# Fitting a helical minibinder to a YokE-like PH domain

How do you cover a greasy surface without stranding the polar groups scattered through it? That is the problem posed by our target, a YokE-like PH domain-containing protein from Sebaldella, whose strands and loops mix hydrocarbon with hydroxyls, charges and exposed backbone. Every structure and binding effect here is computed, and none is measured.

Here is the target: MAKITMEVLEETLKKYNIENNYDNFIFGYKLSKLIGFADMQIFGIGKNSIILLPVTALGALENEKPEILKFFDEIEGFELKKGLLSHTLIISFLDGKKLKYKINKFVIPYPWHNESVKRLLDKE

And here is our 77-residue starting binder: SREARRRAEADGEALLRRWERRLERARHDSRAELMRLIAEAFQELARLIEKHDIPGLQIQIRLHEIANEAIERHDAQ

This is the structural model for those sequences.
């Protein structure tokens, strides 16, 4: 199974003609109701939007156009609530809906995730 | 290959079972000792990921959940 590198992320954006304006990429998950399998997603956090890149059960990026959530158009903002080994990403929509994902402190072997989480938490 | 994937999954499941039991047995140890064992568990996972040349995302998630539950149990006492 191929690793998801920054090059793979950038190639995926280019494939769908999406400009890479995202400063941070983090890996998040929700536990599935089915026997502890996790629903996995990568979040690209930029100034004006968050891009959603679903990850298959086998650990690959899904081969579909990524969803883009624009600030002040679809989402109100986001919060990364600090924890000890895991953080919680909360994305708040203008209609009051919230998405919540667990963000582990580190993901082996994804240095882009570890660096992005550190930057986002240092910013506050 | 299919056979390499099965071997990696088996090793991952064995790792998870061993550490779930070990961390449960450590529930009355000091918090510092519990955190040391958790670090050891992730060091073993890193070696497994390197050995099989896999991302091991589901295995990593499950180990994080096991570790979080162990800390929650410890801190609730």
């Amino acid at each position: 199974m191929a690793k998801i590198t920054m090059e793979v992320l950038e190639e995926t954006l280019k494939k769908y003609n999406i400009e890479n304006n995202y400063d941070n990429f983090i890996f998040g998950y929700k536990l599935s109701k089915l026997i502890g399998f996790a629903d996995m997603q990568i979040f690209g956090i930029g100034k004006n939007s968050i891009i959603l890149l679903p990850v298959t059960a086998l650990g690959a990026l899904e081969n579909e156009k990524p969803e883009i959530l624009k600030f002040f158009d679809e989402i109100e903002g986001f919060e990364l609530k600090k924890g000890l080994l895991s953080h919680t990403l909360i994305i708040s929509f203008l209609d009051g809906k919230k998405l919540k994902y667990k963000i582990n402190k580190f993901v082996i072997p994804y240095p882009w995730h570890n660096e992005s989480v550190k930057r986002l938490l240092d910013k506050e | 290959s299919r056979e390499a994937r099965r071997r990696a999954e088996a090793d991952g499941e064995a790792l998870l079972r061993r550490w779930e039991r070990r961390l449960e047995r450590a529930r009355h140890d000091s918090r510092a000792e519990l955190m040391r064992l958790i670090a050891e568990a992730f060091q073993e996972l890193a070696r497994l990921i390197e050995k099989h040349d896999i991302p091991g995302l589901q295995i990593q998630i499950r180990l994080h959940e096991i570790a979080n539950e162990a800390i929650e149990r410890h801190d609730a006492q």

Each variant is made from the parent, the best design so far. Residues belong to the binder unless I assign them to the target.

## Ile61→Leu, His64→Lys

We begin on helix 3. Ile61 rests against target Phe27, Tyr29, Ala38 and Met40, while His64 meets target Phe106 and hydrogen-bonds to target Asn104.

In predicted binding, this variant greatly underperforms the parent. No reliable pose emerges, so contacts cannot explain why.

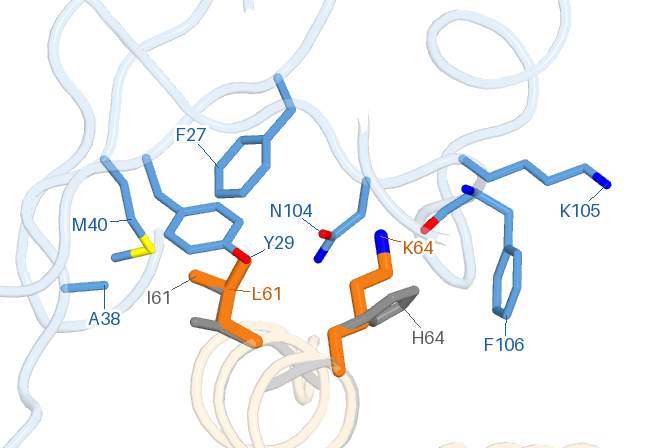
Ile61→Leu and His64→Lys overlaid on the parent's pose, with old side chains gray, new ones orange, and target residues, including Tyr29 and Asn104, blue. Throughout, dashed lines are the polar contacts of just the one model drawn; the discussion ignores those that don't recur across predictions.

## Leu57→Phe, Arg62→Asn

On the same helix, Leu57 touches target Phe27, Met40 and Tyr110; Arg62 has no steady partner.

Predicted affinity is much lower than the parent's. Phe57 adds target Gly59 and Val107, but Gln58, Gln60 and Ile61 lose some packing. Perhaps the ring displaces its neighbors.

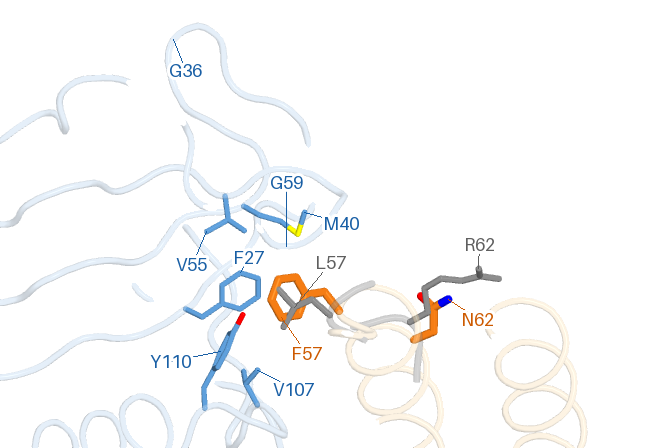
Leu57→Phe and Arg62→Asn with target Phe27, Met40 and Tyr110.

## Arg62→His, Ala67→Gly

Here we examine Arg62 again, alongside Ala67, which grazes target Leu85 from helix 3.

Modelled binding is diminished. His62 brushes target Leu31, and Ile38 and His64 gain packing on target Leu85, so contacts offer little explanation. Glycine may destabilize the helix.

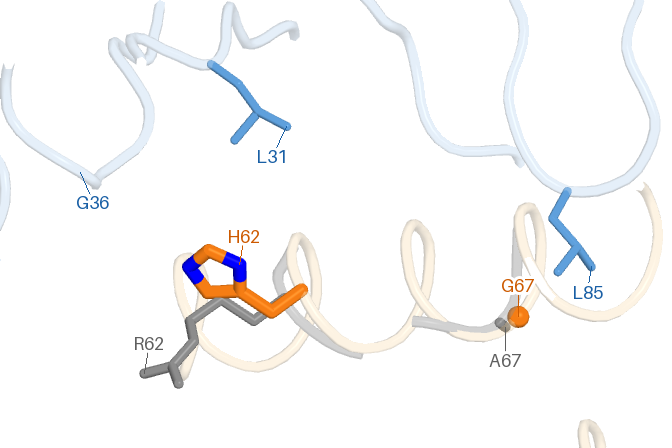
Arg62→His and Ala67→Gly near target Leu31 and Leu85.

## Ile38→Ala, Leu57→Phe, Glu65→Ile, Ile71→Leu

Glu65, on helix 3, hydrogen-bonds to target Tyr29, touches target Leu31 and forms a salt bridge with target Lys102. Ile71 covers target Leu84 and Leu85, and helix 2's Ile38 skims the latter.

The variant falls far short of the parent in predicted binding. Ile65 keeps only target Leu31, and Phe57 loses target Phe27. The missing polar bonds are plausible culprits, though four mutations came together.

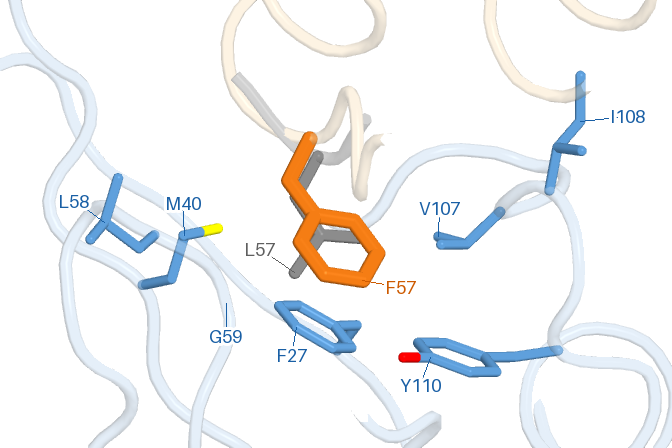
Leu57→Phe amid target Phe27, Met40 and Tyr110.

## Ala46→Asp, Pro55→Asn, His64→Glu

Ala46, on helix 2, contacts target Ile108; Pro55, on helix 3, contacts target Met1. His64 still meets target Asn104 and Phe106.

Computed affinity is far lower, and the binder cannot be confidently placed. Two new carboxylates near hydrophobic surface may be costly to bury.

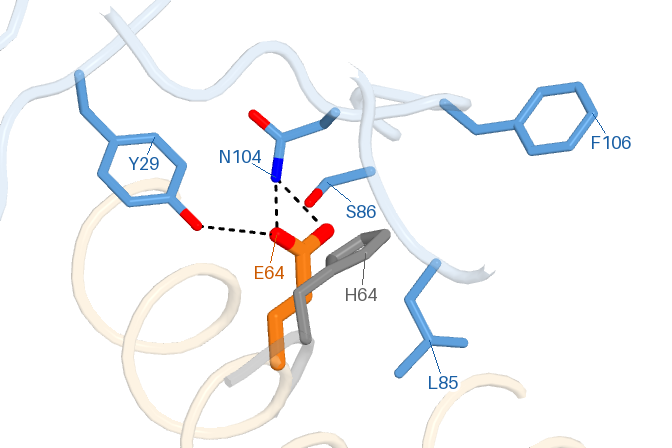
His64→Glu beside target Asn104 and Phe106.

## Pro55→Ser, His64→Tyr

Now we revisit the proline at target Met1 and the histidine at target Asn104.

Predicted binding is enhanced, and this variant becomes the parent. Tyr64 lies against target Leu85 and Asn104 and hydrogen-bonds to the backbone of target Phe106. Ser55 makes only glancing contacts. The larger ring may fill the site better, but we cannot separate the two mutations.

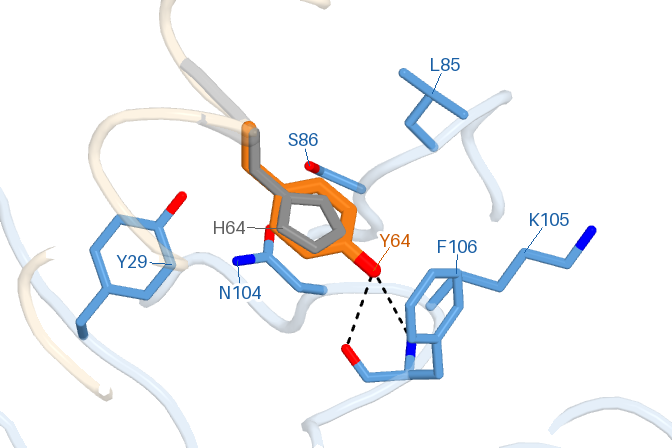
His64→Tyr among target Leu85, Asn104 and Phe106.

## Phe42→Val, Tyr64→Leu, Ala67→Asp

Phe42, on helix 2, and Tyr64 both engage target Phe106, while Ala67 sits at the edge of target Leu85.

Modelled binding trails the parent's by a wide margin, with no dependable pose. Removing two rings and adding a charge could undermine the hydrophobic patch.

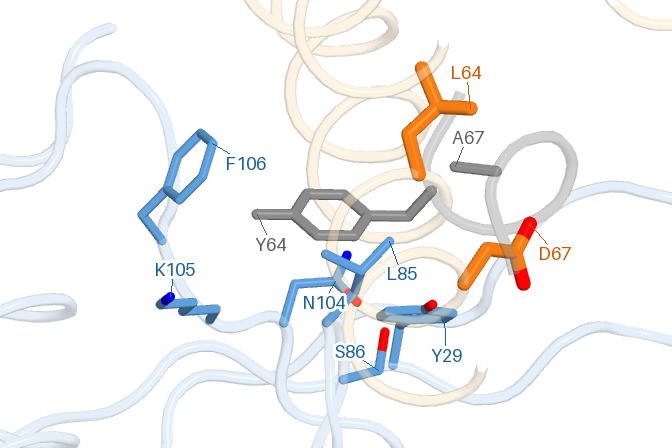
Tyr64→Leu and Ala67→Asp overlaid on the parent's pose, near target Leu85 and Phe106.

## Gln60→Asn, Asn68→Asp

Both sit on helix 3. Gln60 lies along target Val107 and Ile108, bonding to the latter's backbone. Asn68 touches target Leu85 and hydrogen-bonds to target Ser86.

Expected affinity is much lower. Asn60 bonds to the target backbone at Phe106 and Ile108 but loses its packing, and Asp68 trades its partners for a salt bridge with target Lys102. Apparently the new polar bonds do not repay the losses.

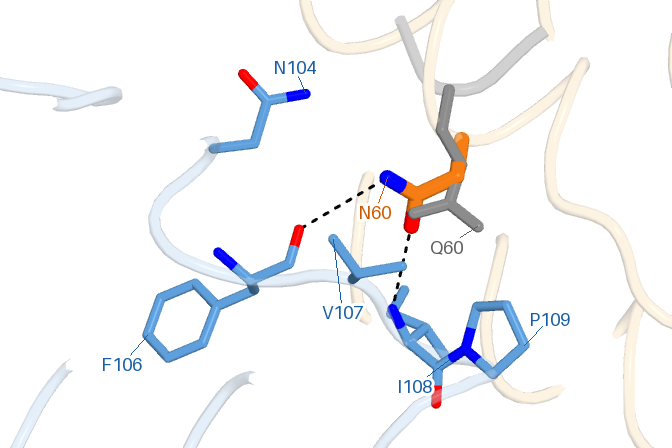
Gln60→Asn alongside target Phe106, Val107 and Ile108.

## Arg25→Gln, Asp53→Gly, Tyr64→Phe

Consider Arg25, unengaged on helix 1; Asp53, in a loop grazing target Met1 and Lys3; and Tyr64, bonded to the target backbone.

Computed binding is enhanced, and all three mutations carry forward. Phe64 nestles against target Leu85, Asn104 and Phe106 without that hydrogen bond, suggesting that the ring matters more than the hydroxyl. Gly53 might also ease the turn.

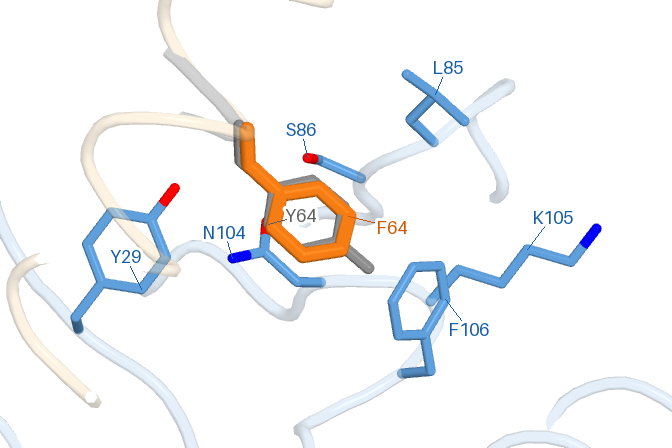
Tyr64→Phe with target Leu85, Asn104 and Phe106.

## Ser30→Thr, Met35→Phe, Leu48→Phe, Ala67→Leu

Met35, on helix 2, leans on target Leu84, and Ala67 brushes target Leu85. Loop residue Ser30 and helix 2's Leu48 have no lasting target contact.

This variant outperforms the parent in predicted binding and replaces it. The new side chains hardly touch the target. Elsewhere, Arg5, Phe42 and Leu45 gain target Leu58, Leu85 and Ile108, respectively, while Leu57 loses target Phe27 and Met40. The helices may have settled differently.

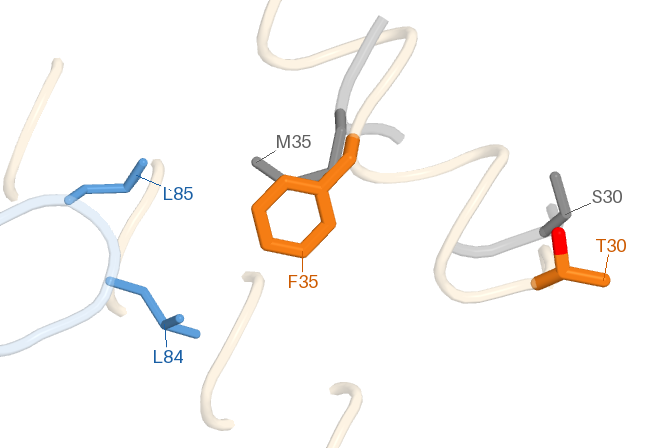
Met35→Phe and Ser30→Thr with target Leu84 and Leu85.

## Arg5→Asn, Phe42→Glu, Glu65→Ala, Asn68→Leu

Arg5 reaches target Leu58 from helix 1, and Phe42 spans target Leu85 and Phe106. Glu65 and Asn68 supply the bonds to target Tyr29, Lys102 and Ser86.

Predicted affinity is far lower. Those bonds vanish, Glu42 loses target Leu85, and Asn5 scarcely reaches its partner. Both polar and hydrophobic losses probably contribute.

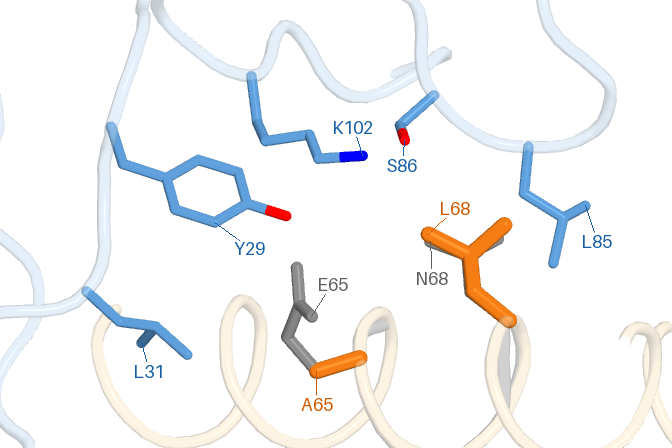
Asn68→Leu and Glu65→Ala facing target Tyr29, Ser86 and Lys102.

## Gly53→Arg, Phe64→Ser

Here we take Gly53, now without a steady partner, and Phe64, seated among target Leu85, Asn104 and Phe106.

Modelled binding is sharply diminished. Arg53 merely grazes target Met1. Ser64 hydrogen-bonds to target Asn104, but likely cannot replace the surface that a ring buries.

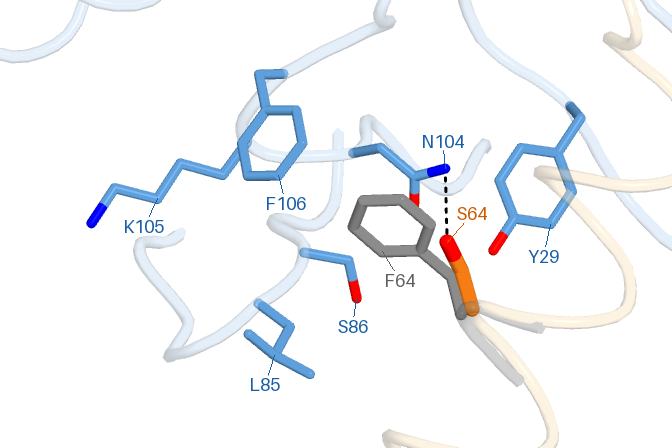
Phe64→Ser beside target Leu85, Asn104 and Phe106.

## Ala46→Asp, Asn68→Tyr, Ile71→Phe

In this parent, Ala46 skims target Ile108, Asn68 bonds to target Ser86, and Ile71 rests on target Leu85.

The variant greatly underperforms the parent in computed binding. Tyr68 loses the hydrogen bond, Phe71 shifts to target Leu84, and Asp46 puts charge beside target Ile108. Any of these could hurt.

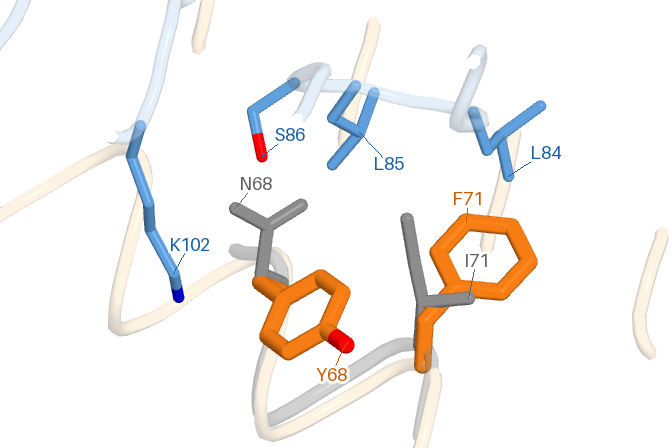
Asn68→Tyr and Ile71→Phe near target Leu84, Leu85 and Ser86.

## Phe35→Val, Leu45→Val, Gly53→Ser, Asn68→Ile

On helix 2, Phe35 brushes target Leu84 and Leu45 presses on target Ile108. Gly53 is free, and Asn68 holds target Ser86.

Expected affinity is much lower. Both valines lose reach, and Ile68 contacts target Leu85 with no hydrogen bond. That packing seems insufficient compensation.

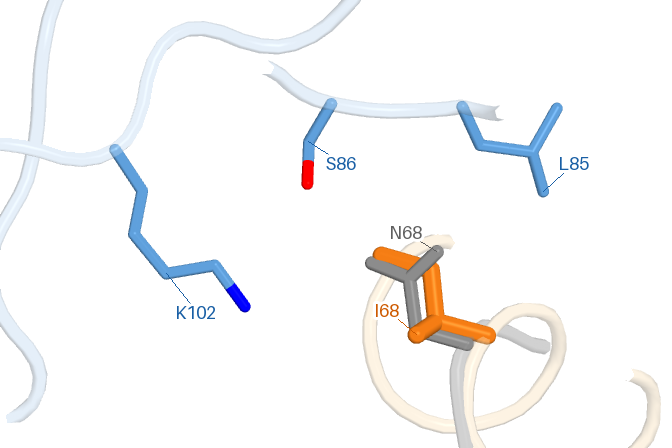
Asn68→Ile with target Leu85, Ser86 and Lys102.

## Phe35→His, Gln60→Asn

Next come Phe35, at the fringe of target Leu84, and Gln60, stretched along target Val107 and Ile108.

Predicted binding is greatly diminished. His35 stays peripheral, while Asn60 again makes backbone bonds without packing, and Gln58 releases target Ala38. Glutamine's extra methylene may let helix 3 satisfy both sites.

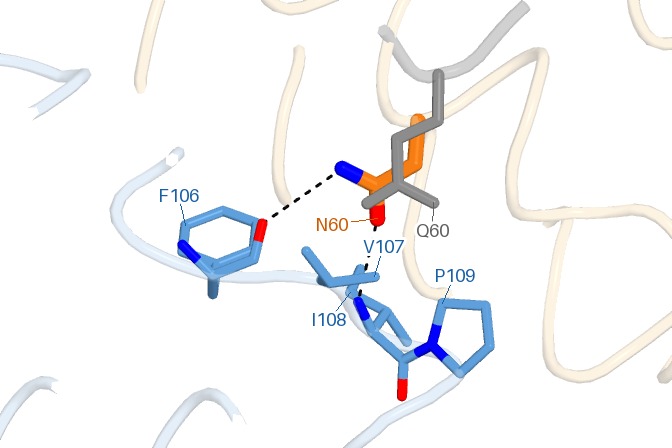
Gln60→Asn near target Phe106, Val107 and Ile108.

## Arg5→Leu, Arg31→Ile, Phe35→His, Arg62→Asn

Arg5 lies against target Leu58. Helix 2's Arg31 and Phe35 graze target Leu84, and Arg62 grazes target Gly36.

In modelled binding, this variant underperforms the parent. None of the replacements keeps steady contact, so these peripheral touches may add up.

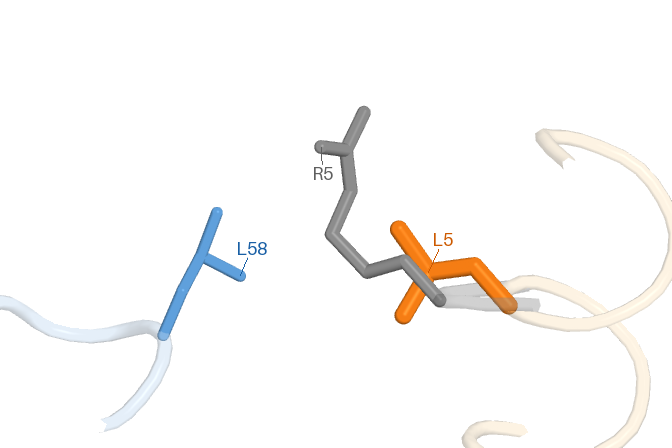
Arg5→Leu beside target Leu58.

## What this target wants

The best design carries Arg25→Gln, Ser30→Thr, Met35→Phe, Leu48→Phe, Asp53→Gly, Pro55→Ser, His64→Phe and Ala67→Leu. It is predicted to bind far better than the start, with a confidently modelled interface.

Its sequence is: SREARRRAEADGEALLRRWERRLEQARHDTRAELFRLIAEAFQELARFIEKHGISGLQIQIRLFEILNEAIERHDAQ

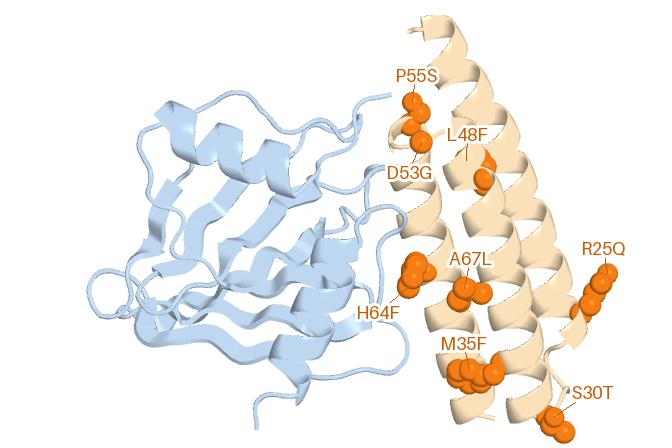
The final complex, with the target pale blue, the binder pale orange, and side chains that differ from the start as orange spheres.

The predictions favor an aromatic ring at binder position 64, joined by Phe42 against target Leu85 and Phe106. Aliphatic side chains surround them: Ile38 and Ile71 at target Leu85, Leu45 and Ile49 at target Ile108, Leu57 at target Tyr110, and Ile61 at target Tyr29, Ala38 and Met40.

They also favor polar side chains of matching reach: Gln58 and Gln60 for the target backbone, Glu65 for target Tyr29 and Lys102, and Asn68 for target Ser86.

Because the mutations came in groups, the cautions are inferences. Avoid charge at positions 42, 46, 64 and 67, extra bulk at 57, a shorter side chain at 60, and trading the polar bonds at 65 and 68 for hydrocarbon.